Client: The target is PTS sugar transporter subunit IIA from Erysipelotrichaceae.

Target sequence: MSIINEELIEIDVNLNTKDEVITHFADILDTQKRLCNKDLFIRDVYKREEEMSTSMGLGVAIPHTQSISVKDSSLVFIKLKNPIDWNTDKNVQLIFGIAVPKGEKQNKHLRILSGLARKLMNDDFKNQLTHVQDKEDCLKILKAIE

Starting minibinder sequence: NREEIMRRAEGLKERAEEIRREVDEAERLGEISDHILLAFRVLVLAVPDFELVAPNPPPDSHEHADDIFDRLDEFRVAFRRDRRRQRRLKRRRQ

Structure prediction before any mutation:
Amino acid sequence: MSIINEELIEIDVNLNTKDEVITHFADILDTQKRLCNKDLFIRDVYKREEEMSTSMGLGVAIPHTQSISVKDSSLVFIKLKNPIDWNTDKNVQLIFGIAVPKGEKQNKHLRILSGLARKLMNDDFKNQLTHVQDKEDCLKILKAIE
Amino acid sequence: NREEIMRRAEGLKERAEEIRREVDEAERLGEISDHILLAFRVLVLAVPDFELVAPNPPPDSHEHADDIFDRLDEFRVAFRRDRRRQRRLKRRRQ
Repeated sequence: MSIINEELIEIDVNLNTKDEVITHFADILDTQKRLCNKDLFIRDVYKREEEMSTSMGLGVAIPHTQSISVKDSSLVFIKLKNPIDWNTDKNVQLIFGIAVPKGEKQNKHLRILSGLARKLMNDDFKNQLTHVQDKEDCLKILKAIE
Repeated sequence: NREEIMRRAEGLKERAEEIRREVDEAERLGEISDHILLAFRVLVLAVPDFELVAPNPPPDSHEHADDIFDRLDEFRVAFRRDRRRQRRLKRRRQ
């Protein structure tokens, strides 16, 4: 099962708060049958956020968890219609939601984070995602990570 | 075992802090591009995430730690290259 597809991508979404984003992130995964337990997933995302904020500055947040509530490793991408506040960071617009199962092998988490980091070292990547107009083009940009 | 994995977590934390000090100095001096800074912030999430599982470590935890060290070291090379470029650009503007 691929970590991302068009059903895990939302462009120009009208959400106004971090709480709405985290809830929507969980709703996308649940609808796509990527979760065993949506309520536990939401709790685990907040637990991770409380350990250290997942706002990265520069308009990016990466809500994530490694949890028994996750069936399949997933990357959700959300481009917000209007930027929002994320804890102390203002103007968050690009959300990379990462969900990884707890299990015997956990290297998928690093693969997703390091792949994203490598793409971000390319000065076009963030700009391409900021200006993307449809899910098909967005998916091409995100799958090129691999 | 768990004790060994927790020592690996401390080593990762130390390596990440070494790199963070260089990144912070570069940021203060205007010697880092925004996309490199963002890439660092994303990559270093792997360290606290490793720490969270260390008390009940998965079987691949040593390999996982090695992989994080490798990714941090790869970043450091790319960052230092970017920093040299940023220093050159800064001198030309002055």

Consultant: The structures and binding effects discussed here are all computed predictions, and none has been measured.

Client: What does Asp34→Phe do in the binder's second helix?

Consultant: Predicted affinity is lower, so the starting design remains the baseline. Aspartate and phenylalanine both rest against target Leu58. Elsewhere, binder Leu38 and Ala46 gain contacts, while binder Asp67 leaves target Leu110. An aromatic ring beside a leucine looks chemically reasonable, and the contacts do not explain the drop.

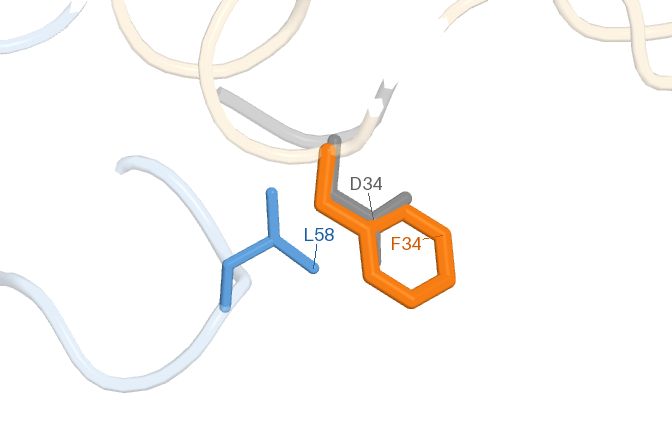
Asp34→Phe beside target Leu58, with the old side chain in gray, the new one in orange and the target residue in blue. Each close-up shows one of several predicted models, with close polar atoms joined by dashes; a bond that most other predictions lack is treated as absent in the text.

Client: How about Pro58→Thr + His64→Ala, in the binder's loop and third helix?

Consultant: Predicted affinity is higher, and this design becomes the baseline. Proline only grazes target Gly103 and Glu104, whereas threonine settles against target Gln106. Binder position 64 trades target Leu110 for Asn107, and binder Val53 also reaches Gln106. A more flexible loop and a smaller side chain may fit this polar patch better, but neither substitution can be credited alone.

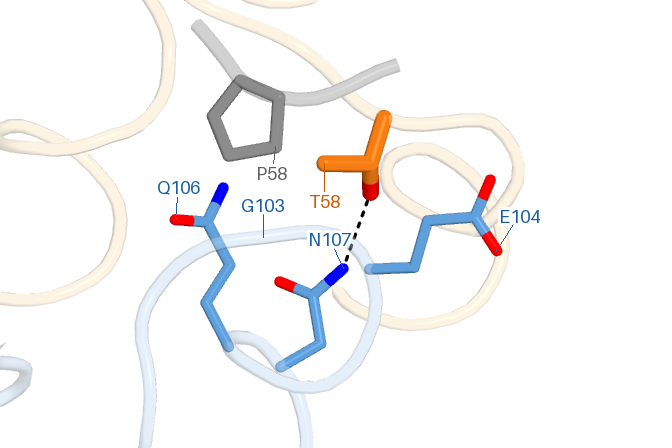
Pro58→Thr with target Gly103, Glu104, Gln106 and Asn107.

Client: What happens with Ala39→Tyr + Val42→Leu in the second helix?

Consultant: The pair is predicted to be severely damaging and is dropped. Both original residues touch target Leu120 within a largely hydrophobic surface. Both replacements lose it, although tyrosine picks up target Arg118. Binder Ile36, Leu43 and Leu45 lose contacts too. The added bulk probably props the helix away from the target, though the two effects cannot be separated.

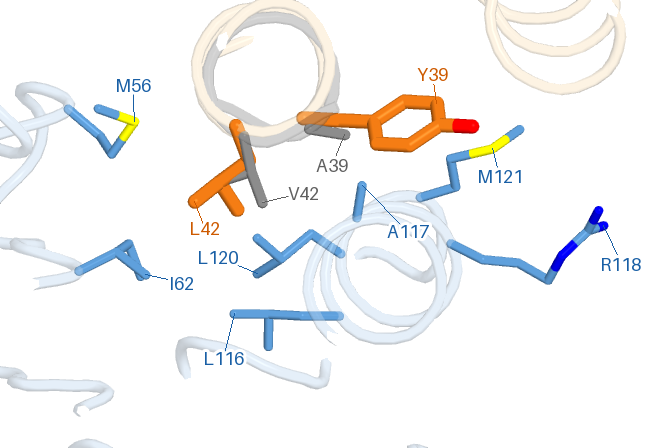
Ala39→Tyr + Val42→Leu among target Met56, Ile62, Leu116, Ala117, Arg118, Leu120 and Met121.

Client: And Ala39→Ile on its own?

Consultant: This design has lower predicted affinity, so alanine stays. Isoleucine keeps target Leu120 and Met121 but loses Ala117. Nearby, binder His35 rearranges its contacts and binder Ile36 comes off Met121. Since both designs that enlarge position 39 fare worse, I infer that there is little room here, even for a hydrophobic side chain.

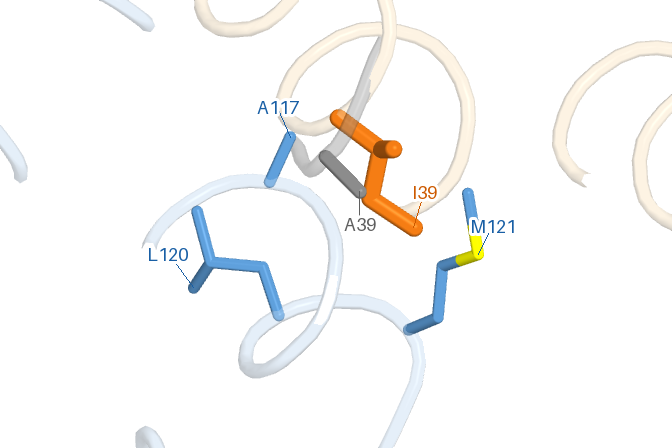
Ala39→Ile with target Ala117, Leu120 and Met121.

Client: Further along that helix, what about Leu45→His?

Consultant: It is predicted to be tolerated, with no gain, and the baseline keeps leucine. Leucine lies against target Met56, Ile62 and Leu113. Histidine retains Met56, adds target Met52 and hydrogen-bonds to the backbone of target Ser53. The new interactions may roughly repay the hydrophobic packing that is lost.

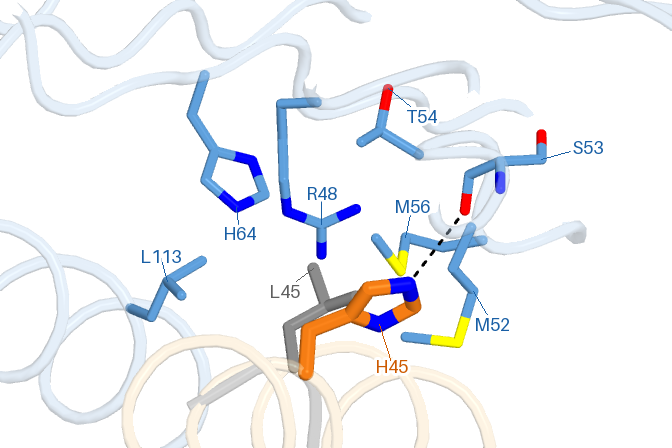
Leu45→His near target Met52, Ser53, Met56 and Leu113.

Client: How does Asp49→Ser, a turn later, compare?

Consultant: Predicted affinity is about the same, and aspartate is retained. It forms a salt bridge with target Arg48, hydrogen-bonds to target His64 and contacts target His109, while serine merely brushes target His109 and Leu110. Losing so much to so little effect is surprising. Perhaps those polar bonds only just offset the cost of stripping water from a carboxylate.

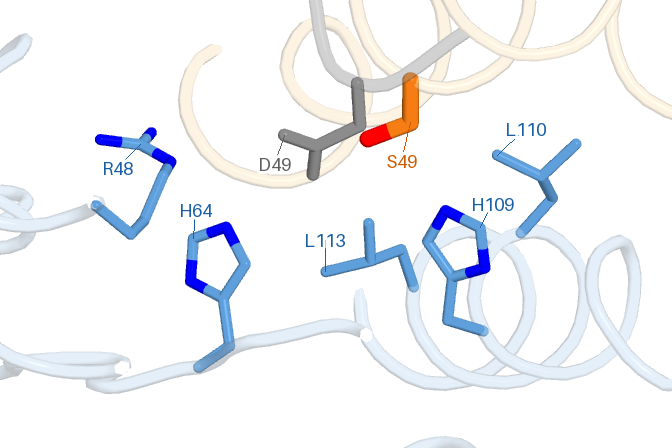
Asp49→Ser with target Arg48, His64, His109, Leu110 and Leu113.

Client: What does Arg71→Ala do in the third helix?

Consultant: The substitution is predicted to be advantageous and joins the baseline. Arginine contacts target Ser114 but holds its positive charge close to target Arg118. Alanine hardly reaches either, so relief of repulsion is a plausible reason. Other contacts appear as well: binder Leu37 meets target Leu58, binder Ala46 meets target Leu113, and the backbone of binder Asn56 hydrogen-bonds to target Gln106.

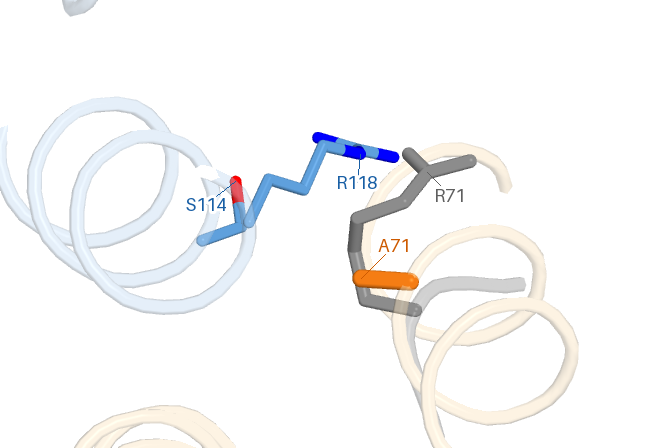
Arg71→Ala beside target Ser114 and Arg118.

Client: And His62→Gln, near the start of that helix?

Consultant: Predicted affinity is essentially unchanged, so it is not carried forward. Neither side chain has a lasting contact with the target, which probably explains the indifference. A new hydrogen bond from neighboring binder Ser61 to target Asn107 brings no evident benefit.

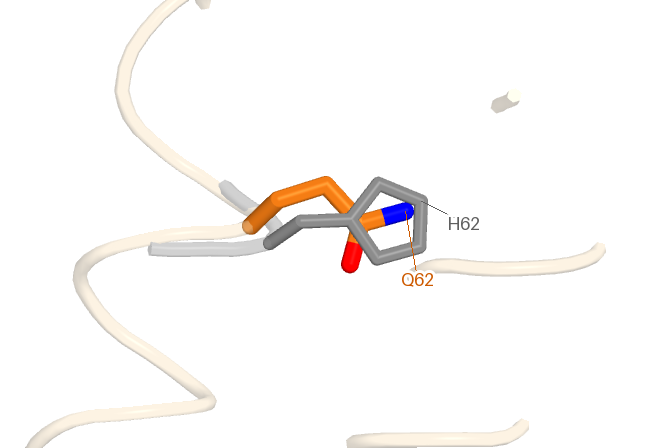
His62→Gln on the binder, with no target residue near enough to be drawn.

Client: What about Ala78→Arg, further down the third helix?

Consultant: Arginine is predicted to be tolerated, but the baseline stands. Alanine only skims target Met121, and the longer side chain lies against it. That extra contact may be too peripheral to outweigh the cost of restraining a flexible arginine.

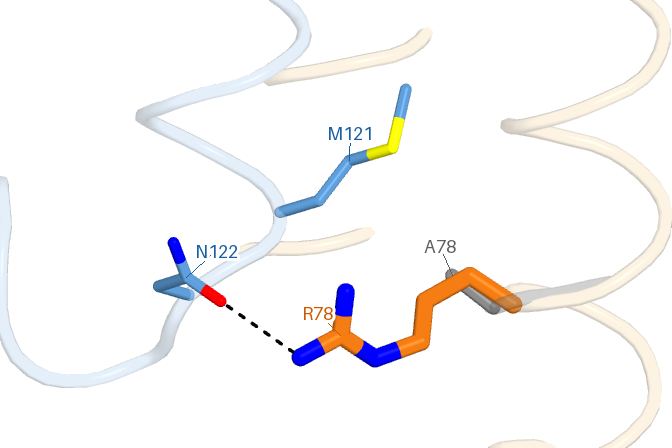
Ala78→Arg with target Met121 and Asn122.

Client: Back in the second helix, how does Pro48→Phe fare?

Consultant: Predicted affinity is higher, making this the new baseline. In the preceding baseline, proline has no stable target contact. Phenylalanine lies against target Arg48, Glu51 and Met52, where methionine and the carbon stems of the charged side chains can accommodate a ring. Binder Leu45 gains target Ile62 and His64, although binder Ala39, Val42 and Leu43 each give up some packing. The newly covered surface is a likely cause, and removing a helical proline may also help.

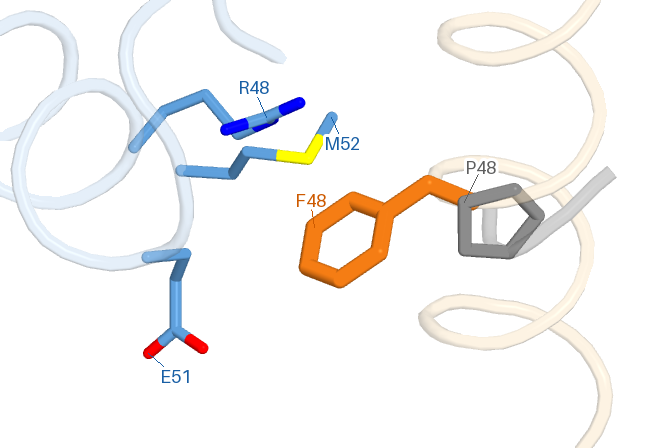
Pro48→Phe with target Arg48, Glu51 and Met52.

Client: What comes of His35→Trp, early in the same helix?

Consultant: There is little change in predicted affinity, and histidine stays. It hydrogen-bonds to the backbone of target Leu120 and Met121 and touches target Asp123. Tryptophan lacks those bonds but leans on Met121 and Asp123, so broader packing seems to stand in for polar bonding.

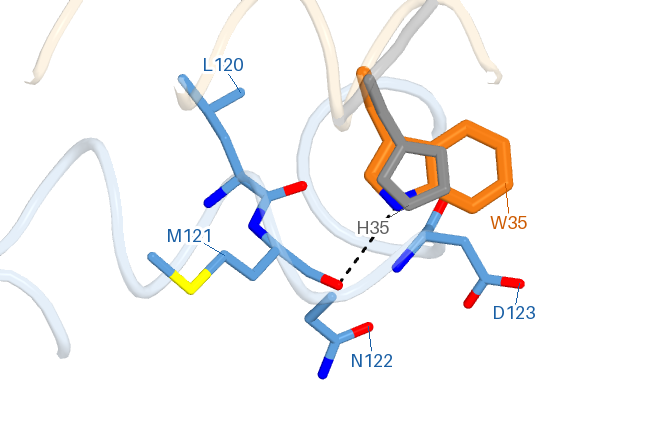
His35→Trp near target Leu120, Met121, Asn122 and Asp123.

Client: And Phe75→Val in the third helix?

Consultant: That is predicted to be tolerated, without displacing the baseline. Either side chain reaches target Met121, while binder Glu74 gains contact with that methionine and binder Ala78 loses it. The full aromatic ring appears unnecessary for this contact.

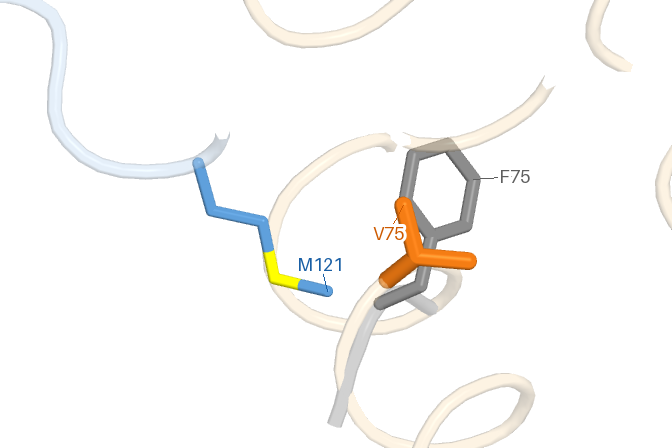
Phe75→Val beside target Met121.

Client: What about Leu52→Ile + Glu74→Gln, in the second and third helices?

Consultant: Predicted affinity holds roughly level, and neither is adopted. Isoleucine loosens the contact that leucine makes with target Arg48. Glutamine replaces glutamate's salt bridge to target Arg118 with a hydrogen bond. A neutral polar partner may be enough for that arginine, although the pairing could hide opposing effects.

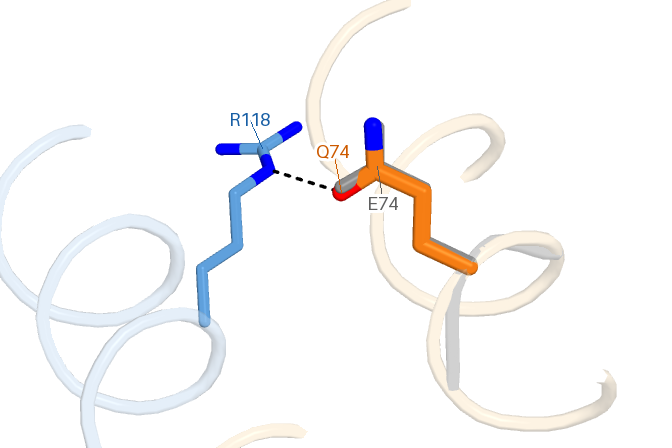
Glu74→Gln beside target Arg118.

Client: How does Leu52→Lys + Ala64→Ser do, in those same helices?

Consultant: Together they are predicted to be tolerated, leaving the baseline as it is. Lysine exchanges leucine's packing against target Arg48 for a salt bridge with target Glu51, but remains near the positive charge of Arg48. Attraction and repulsion may cancel. Serine gives up alanine's contact with target Asn107 and only grazes target Leu110.

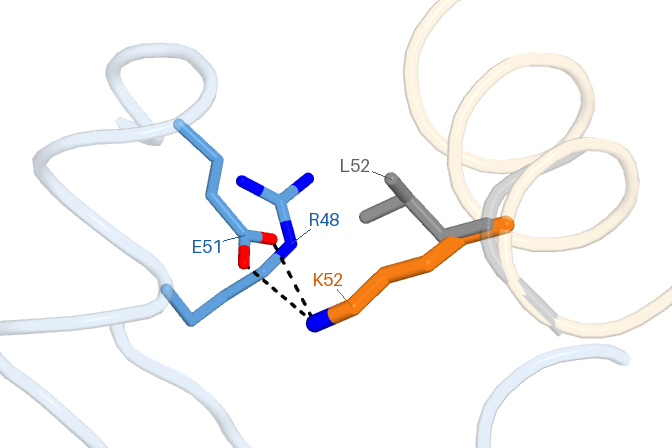
Leu52→Lys with target Arg48 and Glu51.

Client: What happens with Arg41→Leu + Val53→His, both in the second helix?

Consultant: The design has much the same predicted affinity and is set aside. Arginine rests on target Met56 and hydrogen-bonds to its backbone, whereas leucine scarcely reaches it. Histidine turns valine's glancing contacts into packing and a hydrogen bond with target Gln66. A loss at one site may balance a gain at the other.

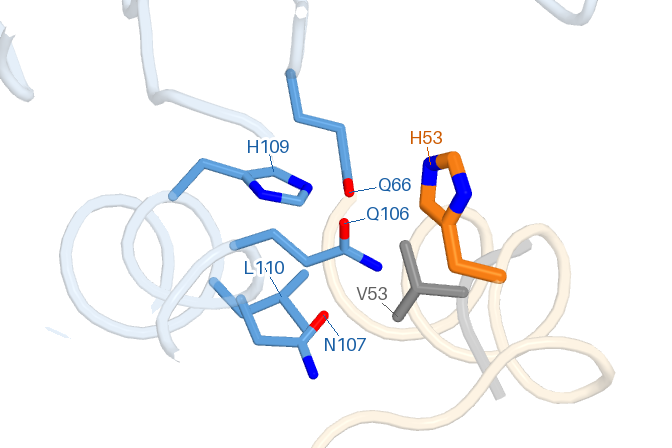
Val53→His with target Gln66, Gln106, Asn107, His109 and Leu110.

Client: And Ile36→Val, near the start of the second helix?

Consultant: Valine is predicted to be tolerated, though isoleucine is kept. The original side chain has only a faint contact with target Met121, and the shorter one has no consistent partner. Binder Ala39 picks up Met121, while the binder's loop loses contacts with target Gln106. Position 36 looks marginal to this interface.

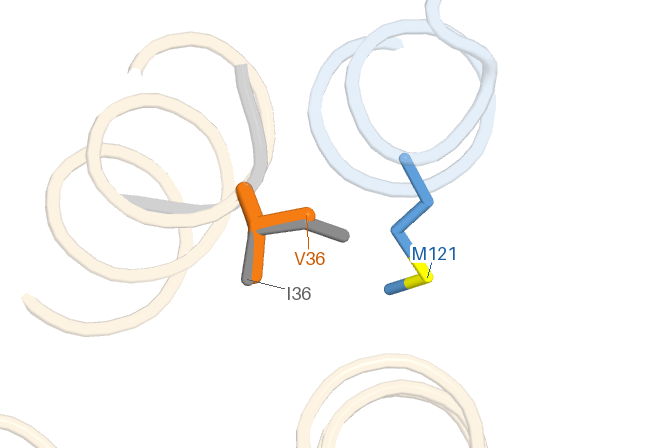
Ile36→Val near target Met121.

Client: What does Leu45→Ile do in the middle of that helix?

Consultant: Predicted affinity hardly moves, so leucine remains. Isoleucine keeps target Met56 and Leu113 and exchanges target Ile62 and His64 for Met52. Taken with the histidine design, this suggests that the site accepts several shapes, each finding its own contacts around Met56.

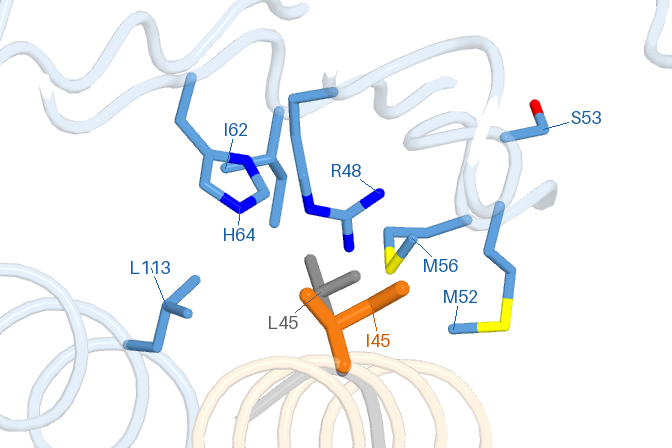
Leu45→Ile among target Met52, Met56, Ile62, His64 and Leu113.

Client: How about Leu38→Met, two turns earlier?

Consultant: It is predicted to be tolerated, with no advantage over the baseline. Both side chains contact target Val60, Leu120 and Lys126, and methionine swaps target Met56 for Leu58. A flexible hydrophobic residue of similar size apparently covers this patch about equally well.

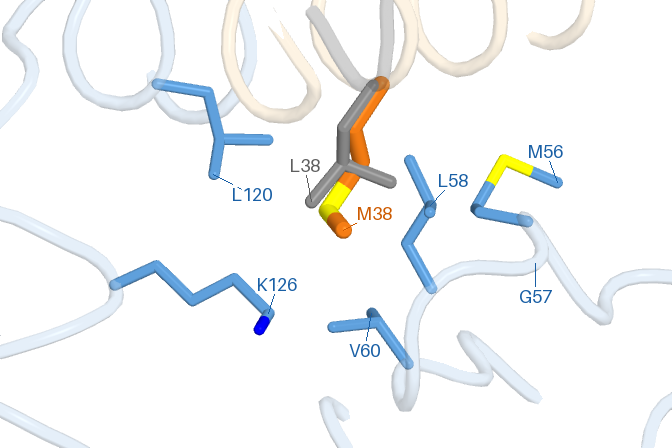
Leu38→Met with target Met56, Leu58, Val60, Leu120 and Lys126.

Client: Which design is best overall?

Consultant: The one carrying Pro48→Phe + Pro58→Thr + His64→Ala + Arg71→Ala. Its predicted affinity is far higher than that of the starting design, and its interface is modelled with confidence.

Final sequence: NREEIMRRAEGLKERAEEIRREVDEAERLGEISDHILLAFRVLVLAVFDFELVAPNPTPDSHEAADDIFDALDEFRVAFRRDRRRQRRLKRRRQ

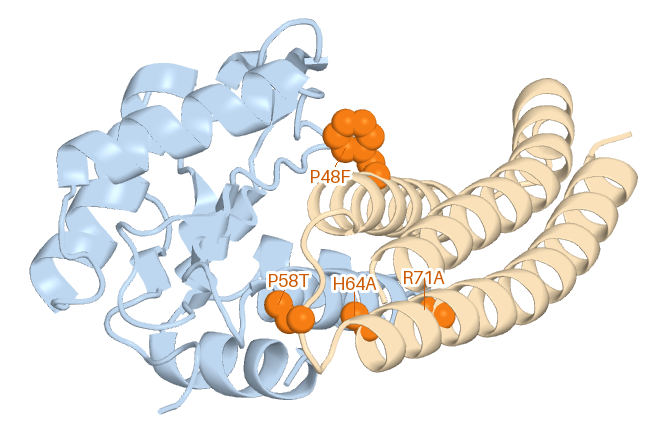
The whole final complex, with the target in pale blue, the binder in pale orange and the side chains that differ from the start as orange spheres.

Client: So what does this target want from a binder?

Consultant: The predictions favor a helix that lays a closely fitting hydrophobic face across target Met56, Val60, Ile62, Leu113, Leu116, Ala117 and Leu120. Binder Leu38, Ala39, Val42 and Leu45 form its core. Medium-sized hydrophobic side chains suit positions 38 and 45, with some latitude in shape, while alanine is favored at 39 alongside valine at 42. Phenylalanine at binder position 48 extends that face onto target Arg48, Glu51 and Met52.

Around the core, they favor threonine at binder position 58 together with alanine at 64, next to target Gln106 and Asn107, and a small, uncharged residue at binder position 71. The polar contacts of binder His35, Asp49 and Glu74 appear replaceable, and an added hydrogen bond or salt bridge does not reliably raise predicted affinity.

The things to avoid, on these predictions, are extra bulk at binder position 39, alone or with a larger residue at 42, phenylalanine in place of binder Asp34, and a positive charge at binder position 71 facing target Arg118.